The target is coiled-coil-helix-coiled-coil-helix domain-containing protein 7, from Sauria.

Target sequence: MTLHRGVIFKVPPQTNIFMPRKLQRLRDHDINPCLVEADASSKCMDKNNYNRDACTLYFLKYKSCKKFWNGIVMQRRKDGIKPDMPTAEEREKILASIGRIPY

Starting minibinder sequence: QKELTEDDKEVLAELSEFFEQFKPLLEKGMSKEQEKNFKEALIYADLILFDENFDKYFELFLKYLERQ

In silico complex, binder last:
Amino acid sequence: MTLHRGVIFKVPPQTNIFMPRKLQRLRDHDINPCLVEADASSKCMDKNNYNRDACTLYFLKYKSCKKFWNGIVMQRRKDGIKPDMPTAEEREKILASIGRIPY
Amino acid sequence: QKELTEDDKEVLAELSEFFEQFKPLLEKGMSKEQEKNFKEALIYADLILFDENFDKYFELFLKYLERQ
């Protein structure tokens, strides 16, 4: 039996199983415009012992948020506007121009 | 339902690999930090993508929680 001390119970898995880089990008406010909604969904799941049915409205709100901003990104791509995803400041201005949260 | 960006598709691929790496730990036990990372991955897989392929990992995690 080969003993791997650094692997078994000392620093197990942190060194081998980190969040992938692309998944870490979803934590970035400048890349994921719906981070507040994701956090709300996560808090709901923690509070409800991971009962998904109890958190359906939060999940739908995140999905609606993503749909809205993807639409904005697609339109900006067609118009040649960069960056494709508006910055946090630009997103605040867009939402202010609408007058309400559209998601 | 249907609007997966290229980023979403890339995240799906990384999540599949990530969950396969965690499977042995669901049997052996996870540290609190590993549990945190696994929960976060479940939220993004389930919450962002609504991808039924990850339901099995969610069920495995619920069984793990019952054993704690």

All structures and binding outcomes here are predictions from modeled complexes, not measurements.

What does Glu14Gln do in the binder's first helix, where the glutamate lies against target Pro20 and Lys22 and hydrogen-bonds to the Lys22 backbone?

The mutant underperforms the starting design in silico and cannot be placed reliably on the target. Glutamine is similar in size but neutral, so the charged carboxylate may be the better partner for that backbone.

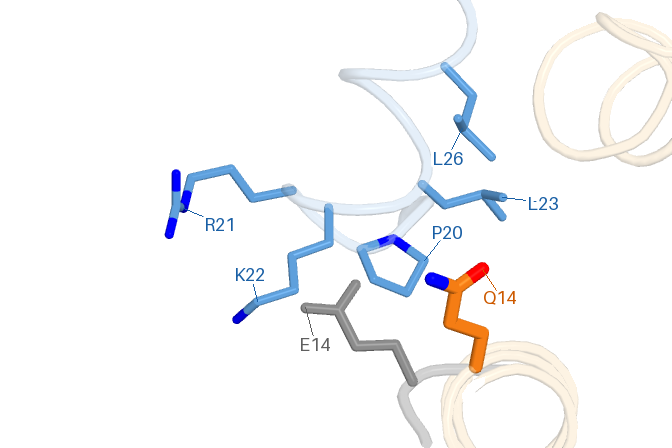
Glu14Gln is overlaid on the earlier design's pose, with the old side chain gray, the new one orange, and target residues including Pro20 and Lys22 blue. Throughout, dashed lines are the polar contacts of just the one model drawn; the text counts only contacts that most of the models share.

How about Phe22Ser, which replaces a first-helix ring resting on target Ile17?

It outperforms the starting design by a wide computed margin and becomes the current lead. Serine only grazes Ile17, while binder Asn37 gains a hydrogen bond to target Arg27. Removing the ring may let the target loop settle more comfortably, though the contacts do not fully explain the gain.

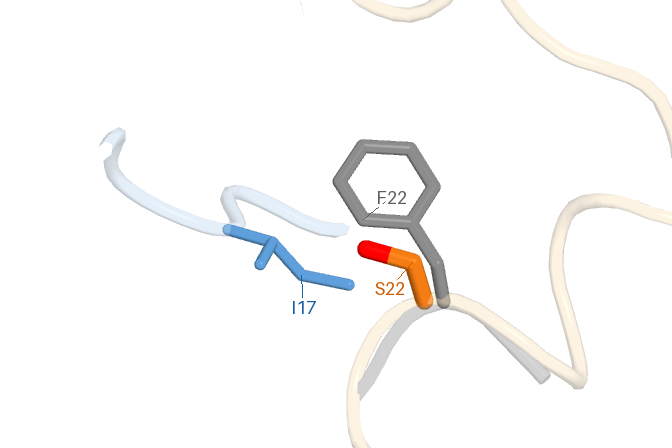
Phe22Ser is shown beside target Ile17.

Binder Glu10, also in the first helix, leans on target Lys22 and forms a salt bridge with it. What follows from Glu10Tyr?

In silico, this greatly underperforms the current lead, and its binding geometry is uncertain. Tyrosine cannot supply the negative charge that probably helps hold the lysine.

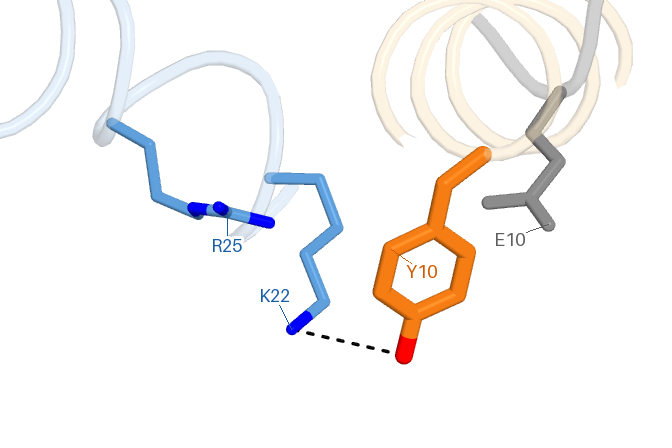
Glu10Tyr appears with target Lys22 and Arg25.

What if Glu14Trp puts a large ring in place of the glutamate that meets target Pro20 and the Lys22 backbone?

The mutant underperforms badly in silico, with no dependable arrangement of the complex. Tryptophan lacks the hydrogen-bond-accepting oxygens of glutamate and may also crowd the site.

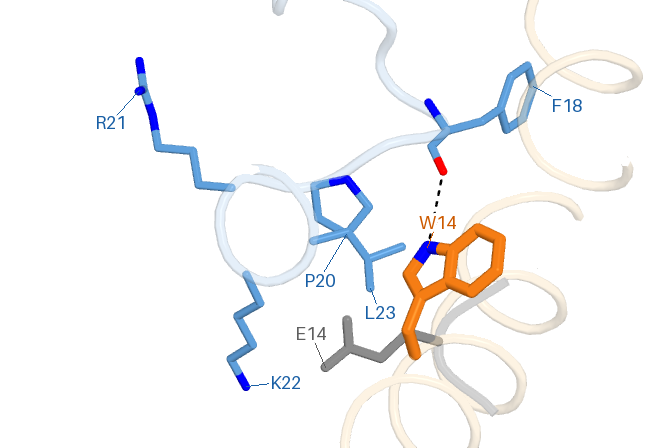
Glu14Trp is drawn near target Phe18, Pro20 and Lys22.

In the binder's second helix, Ile43 sits against target Ser42 and Met45. How does Ile43Arg fare?

Predicted performance falls far below the current lead's. No trustworthy pose emerges, but a long, charged side chain plausibly fits poorly where a compact, nonpolar one covers the methionine.

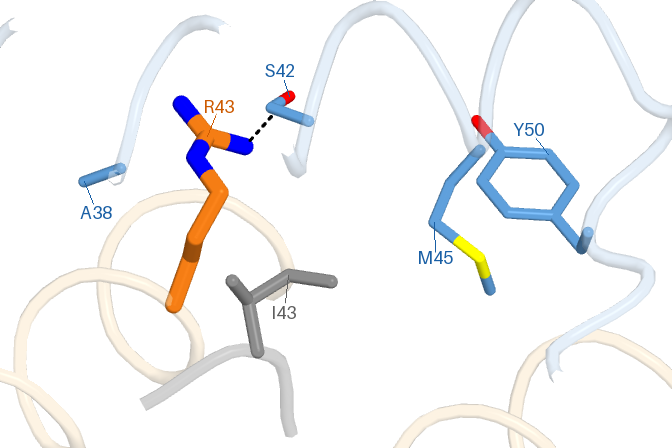
Ile43Arg is shown among target Ala38, Ser42, Met45 and Tyr50.

One turn along, binder Leu47 nestles against target Ala38, Phe59 and Tyr62. What is the effect of Leu47Gln?

It strongly underperforms in silico. Of those partners, glutamine keeps only Tyr62. Binder Ile43 reaches target Tyr50, but binder Phe18, Glu40 and Tyr44 lose packing with target Met19, Arg27 and Ala38, respectively. A polar amide seems ill suited to this hydrophobic patch.

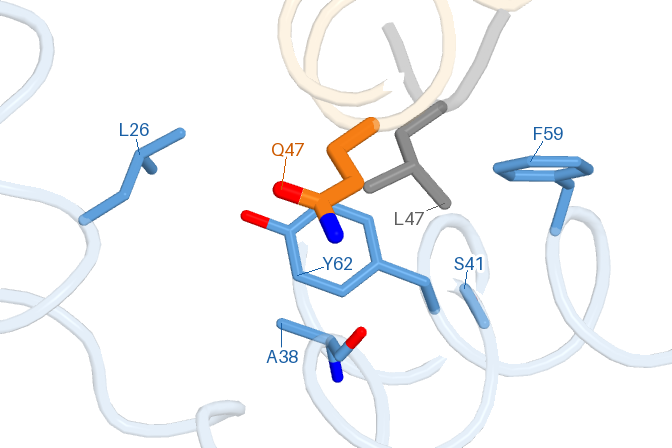
Leu47Gln faces target Ala38, Phe59 and Tyr62.

Does Thr5Ser matter, in a loop near the binder's N-terminus where threonine just brushes target Asn70?

The two designs are about level in silico, so threonine stays. Serine makes no lasting target contact. Binder Asn37 loses its hydrogen bond to target Arg27, and binder Phe50 leaves target Phe59, suggesting that neither contact is essential.

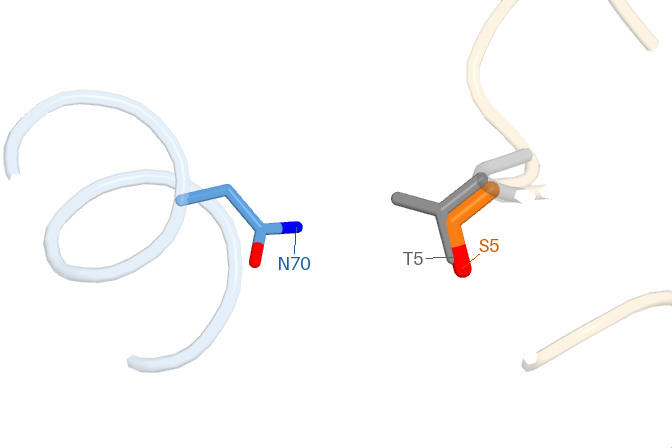
Thr5Ser is pictured with target Asn70.

What happens with Phe58Leu in the third helix, where the ring covers target Met45, Tyr50 and Arg52?

The mutant roughly matches the current lead in silico and is not kept. Leucine retains only Tyr50, while binder Asp46 gains packing against target Arg52. A smaller hydrophobic side chain appears sufficient here.

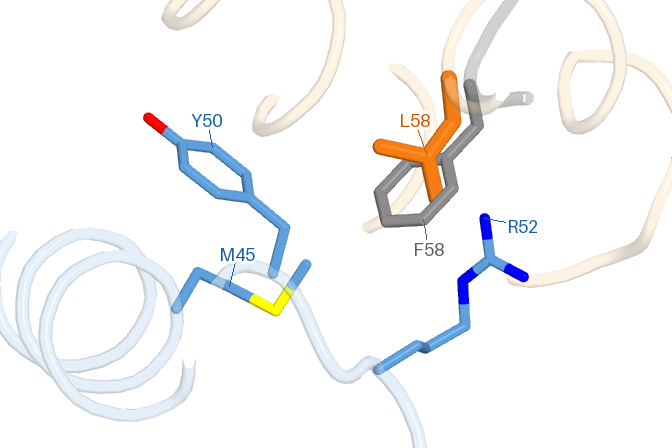
Phe58Leu appears beside target Met45, Tyr50 and Arg52.

And Leu47Tyr, which brings an aromatic ring to the leucine's place against target Ala38, Phe59 and Tyr62?

This underperforms by a large computed margin. The tyrosine contacts target Tyr62 and Lys66 but misses Ala38 and Phe59, which also lose their contacts with binder Tyr44 and Phe50, respectively. New salt bridges, from binder Asp8 to target Lys66 and binder Lys39 to target Asp46, do not compensate. The ring is probably too large to sit as leucine does.

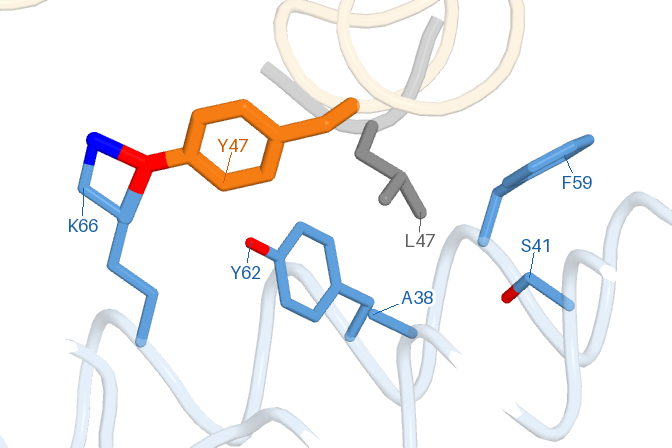
Leu47Tyr is drawn with target Ala38, Phe59, Tyr62 and Lys66.

Binder Leu62, in the third helix, only skims target Asn49 and Tyr50. What comes of Leu62Tyr?

It greatly outperforms the current lead in silico and is carried forward alongside Phe22Ser. The new tyrosine lies against target Tyr50 and hydrogen-bonds to its backbone. Binder Ile43 also reaches Tyr50, while binder Val11 leaves target Lys22. The longer, polar-tipped side chain likely fastens a target loop that leucine scarcely reaches.

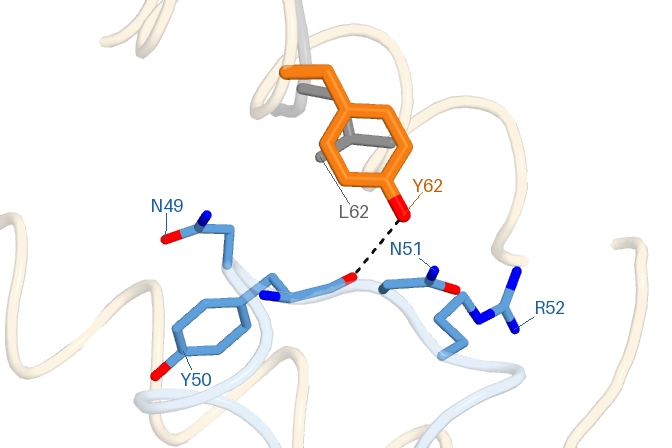
Leu62Tyr is shown along target Asn49, Tyr50, Asn51 and Arg52.

What does reversing a charge with Asp46Lys do, given that this second-helix aspartate pairs with target Arg52 and touches target Phe59?

The mutant underperforms the current lead in silico. Lysine keeps the Phe59 contact but loses the salt bridge, and hydrogen bonds from binder Asp51 to target Arg52 and binder Tyr62 to target Tyr50 disappear. Despite some new contacts elsewhere, repulsion from the arginine probably unsettles this region.

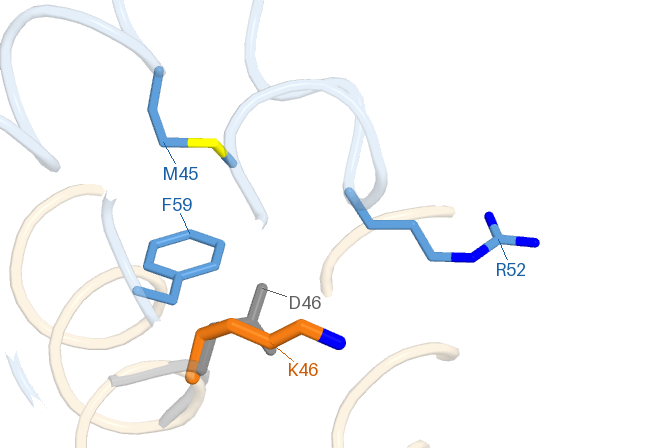
Asp46Lys sits near target Met45, Arg52 and Phe59.

Earlier in that helix, binder Asn37 rests on target Met19. How does Asn37Lys compare?

It underperforms sharply in silico. Lysine still touches Met19, but binder Gln21 gives way to binder Gln34 at target Ile17, binder Tyr44 gains a hydrogen bond to target Arg27, and binder Asp51 loses its bond to target Arg52. These shifts offer no clear explanation, though a positive charge near Arg27 may be unfavorable.

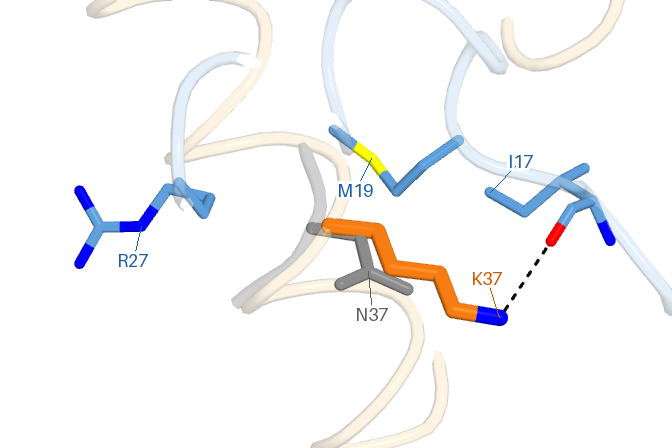
Asn37Lys is pictured with target Ile17, Met19 and Arg27.

What about Asp55Gln, at a third-helix aspartate that forms a salt bridge with target Arg52?

The computed result is far poorer than the current lead's. Glutamine hardly reaches the arginine, and binder Asp51 and Tyr62 lose their hydrogen bonds to the target. As with Asp46Lys, removing an acidic partner of Arg52 seems to loosen the neighboring contacts too.

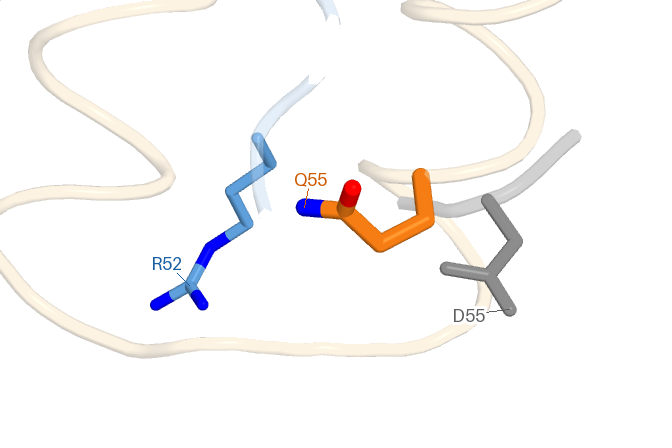
Asp55Gln is shown opposite target Arg52.

Binder Asp51, in the loop between the second and third helices, hydrogen-bonds to target Arg52 through its own backbone. What does Asp51Leu change?

The mutant heavily underperforms in silico. Leucine lies against Arg52, but the hydrogen bond is gone, as is the packing of binder Phe50 on that arginine. The aspartate may help shape the loop or add useful negative charge nearby.

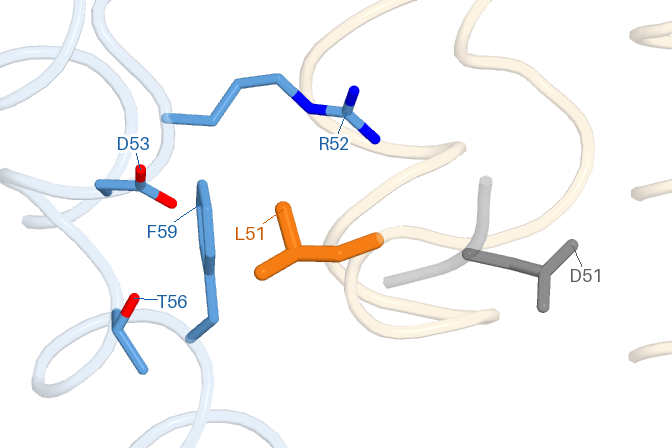
Asp51Leu appears with target Arg52, Asp53, Thr56 and Phe59.

How does Leu47Glu perform, placing an acid where leucine meets target Ala38, Phe59 and Tyr62?

It falls well short of the current lead in silico, and its position on the target is unresolved. Burying a charge is probably costly. Together with the glutamine and tyrosine mutants, this suggests a site that selects for both nonpolar character and size.

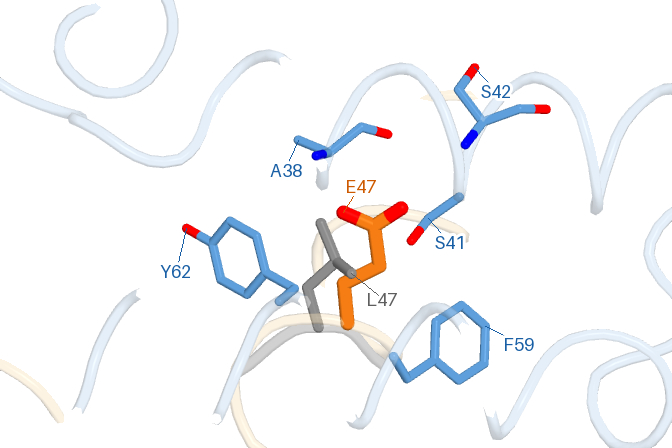
Leu47Glu is overlaid on the earlier design's pose, near target Ala38, Phe59 and Tyr62.

What results from Glu14Ile, a branched, nonpolar replacement for the glutamate that touches target Pro20 and bonds to the Lys22 backbone?

This mutation underperforms severely in silico and yields no reliable complex. Isoleucine's side chain cannot hydrogen-bond. Glutamine, which can still accept such a bond, costs less than isoleucine or tryptophan, consistent with a need for an acceptor, preferably a charged one.

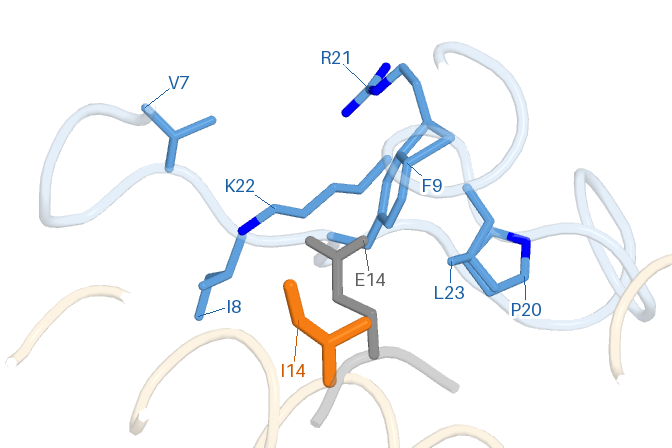
Glu14Ile is drawn with target residues including Phe9, Pro20 and Lys22.

Which design ranks best overall?

The one carrying Phe22Ser and Leu62Tyr, which far outperforms the starting design in silico and has a confidently modeled interface.

Its sequence: QKELTEDDKEVLAELSEFFEQSKPLLEKGMSKEQEKNFKEALIYADLILFDENFDKYFELFYKYLERQ

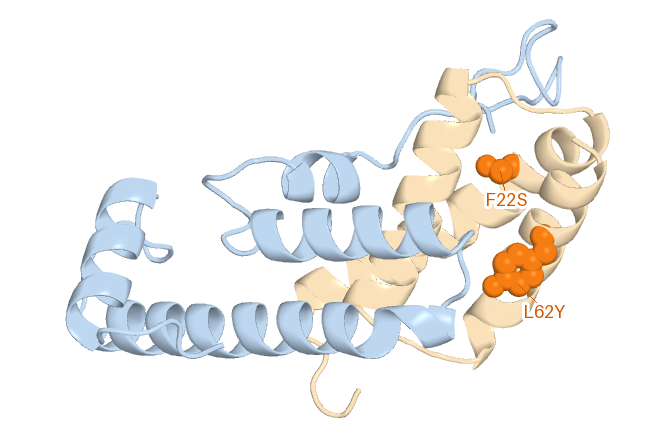
The final complex has the target in pale blue, the binder in pale orange, and the Phe22Ser and Leu62Tyr side chains as orange spheres.

What does this target want from a binder?

The predictions favor a nonpolar center, with binder Ile43 against target Met45 and binder Leu47 against target Ala38, Phe59 and Tyr62. Acidic residues flank it. On one side, binder Glu10 and Glu14 engage the charge and backbone of target Lys22. On the other, binder Asp46, Asp55 and the Asp51 backbone hold target Arg52. Binder Phe18, Glu40 and Tyr44 also line the modeled interface, though no mutant tests them.

The predictions also prefer tyrosine at binder position 62, reaching target Tyr50, and a small serine over phenylalanine at position 22. They tolerate serine at position 5 and leucine at 58. They disfavor replacing the tested acids, putting positive charge at binder positions 37, 43 or 46, and giving position 47 a polar, charged or bulky aromatic side chain.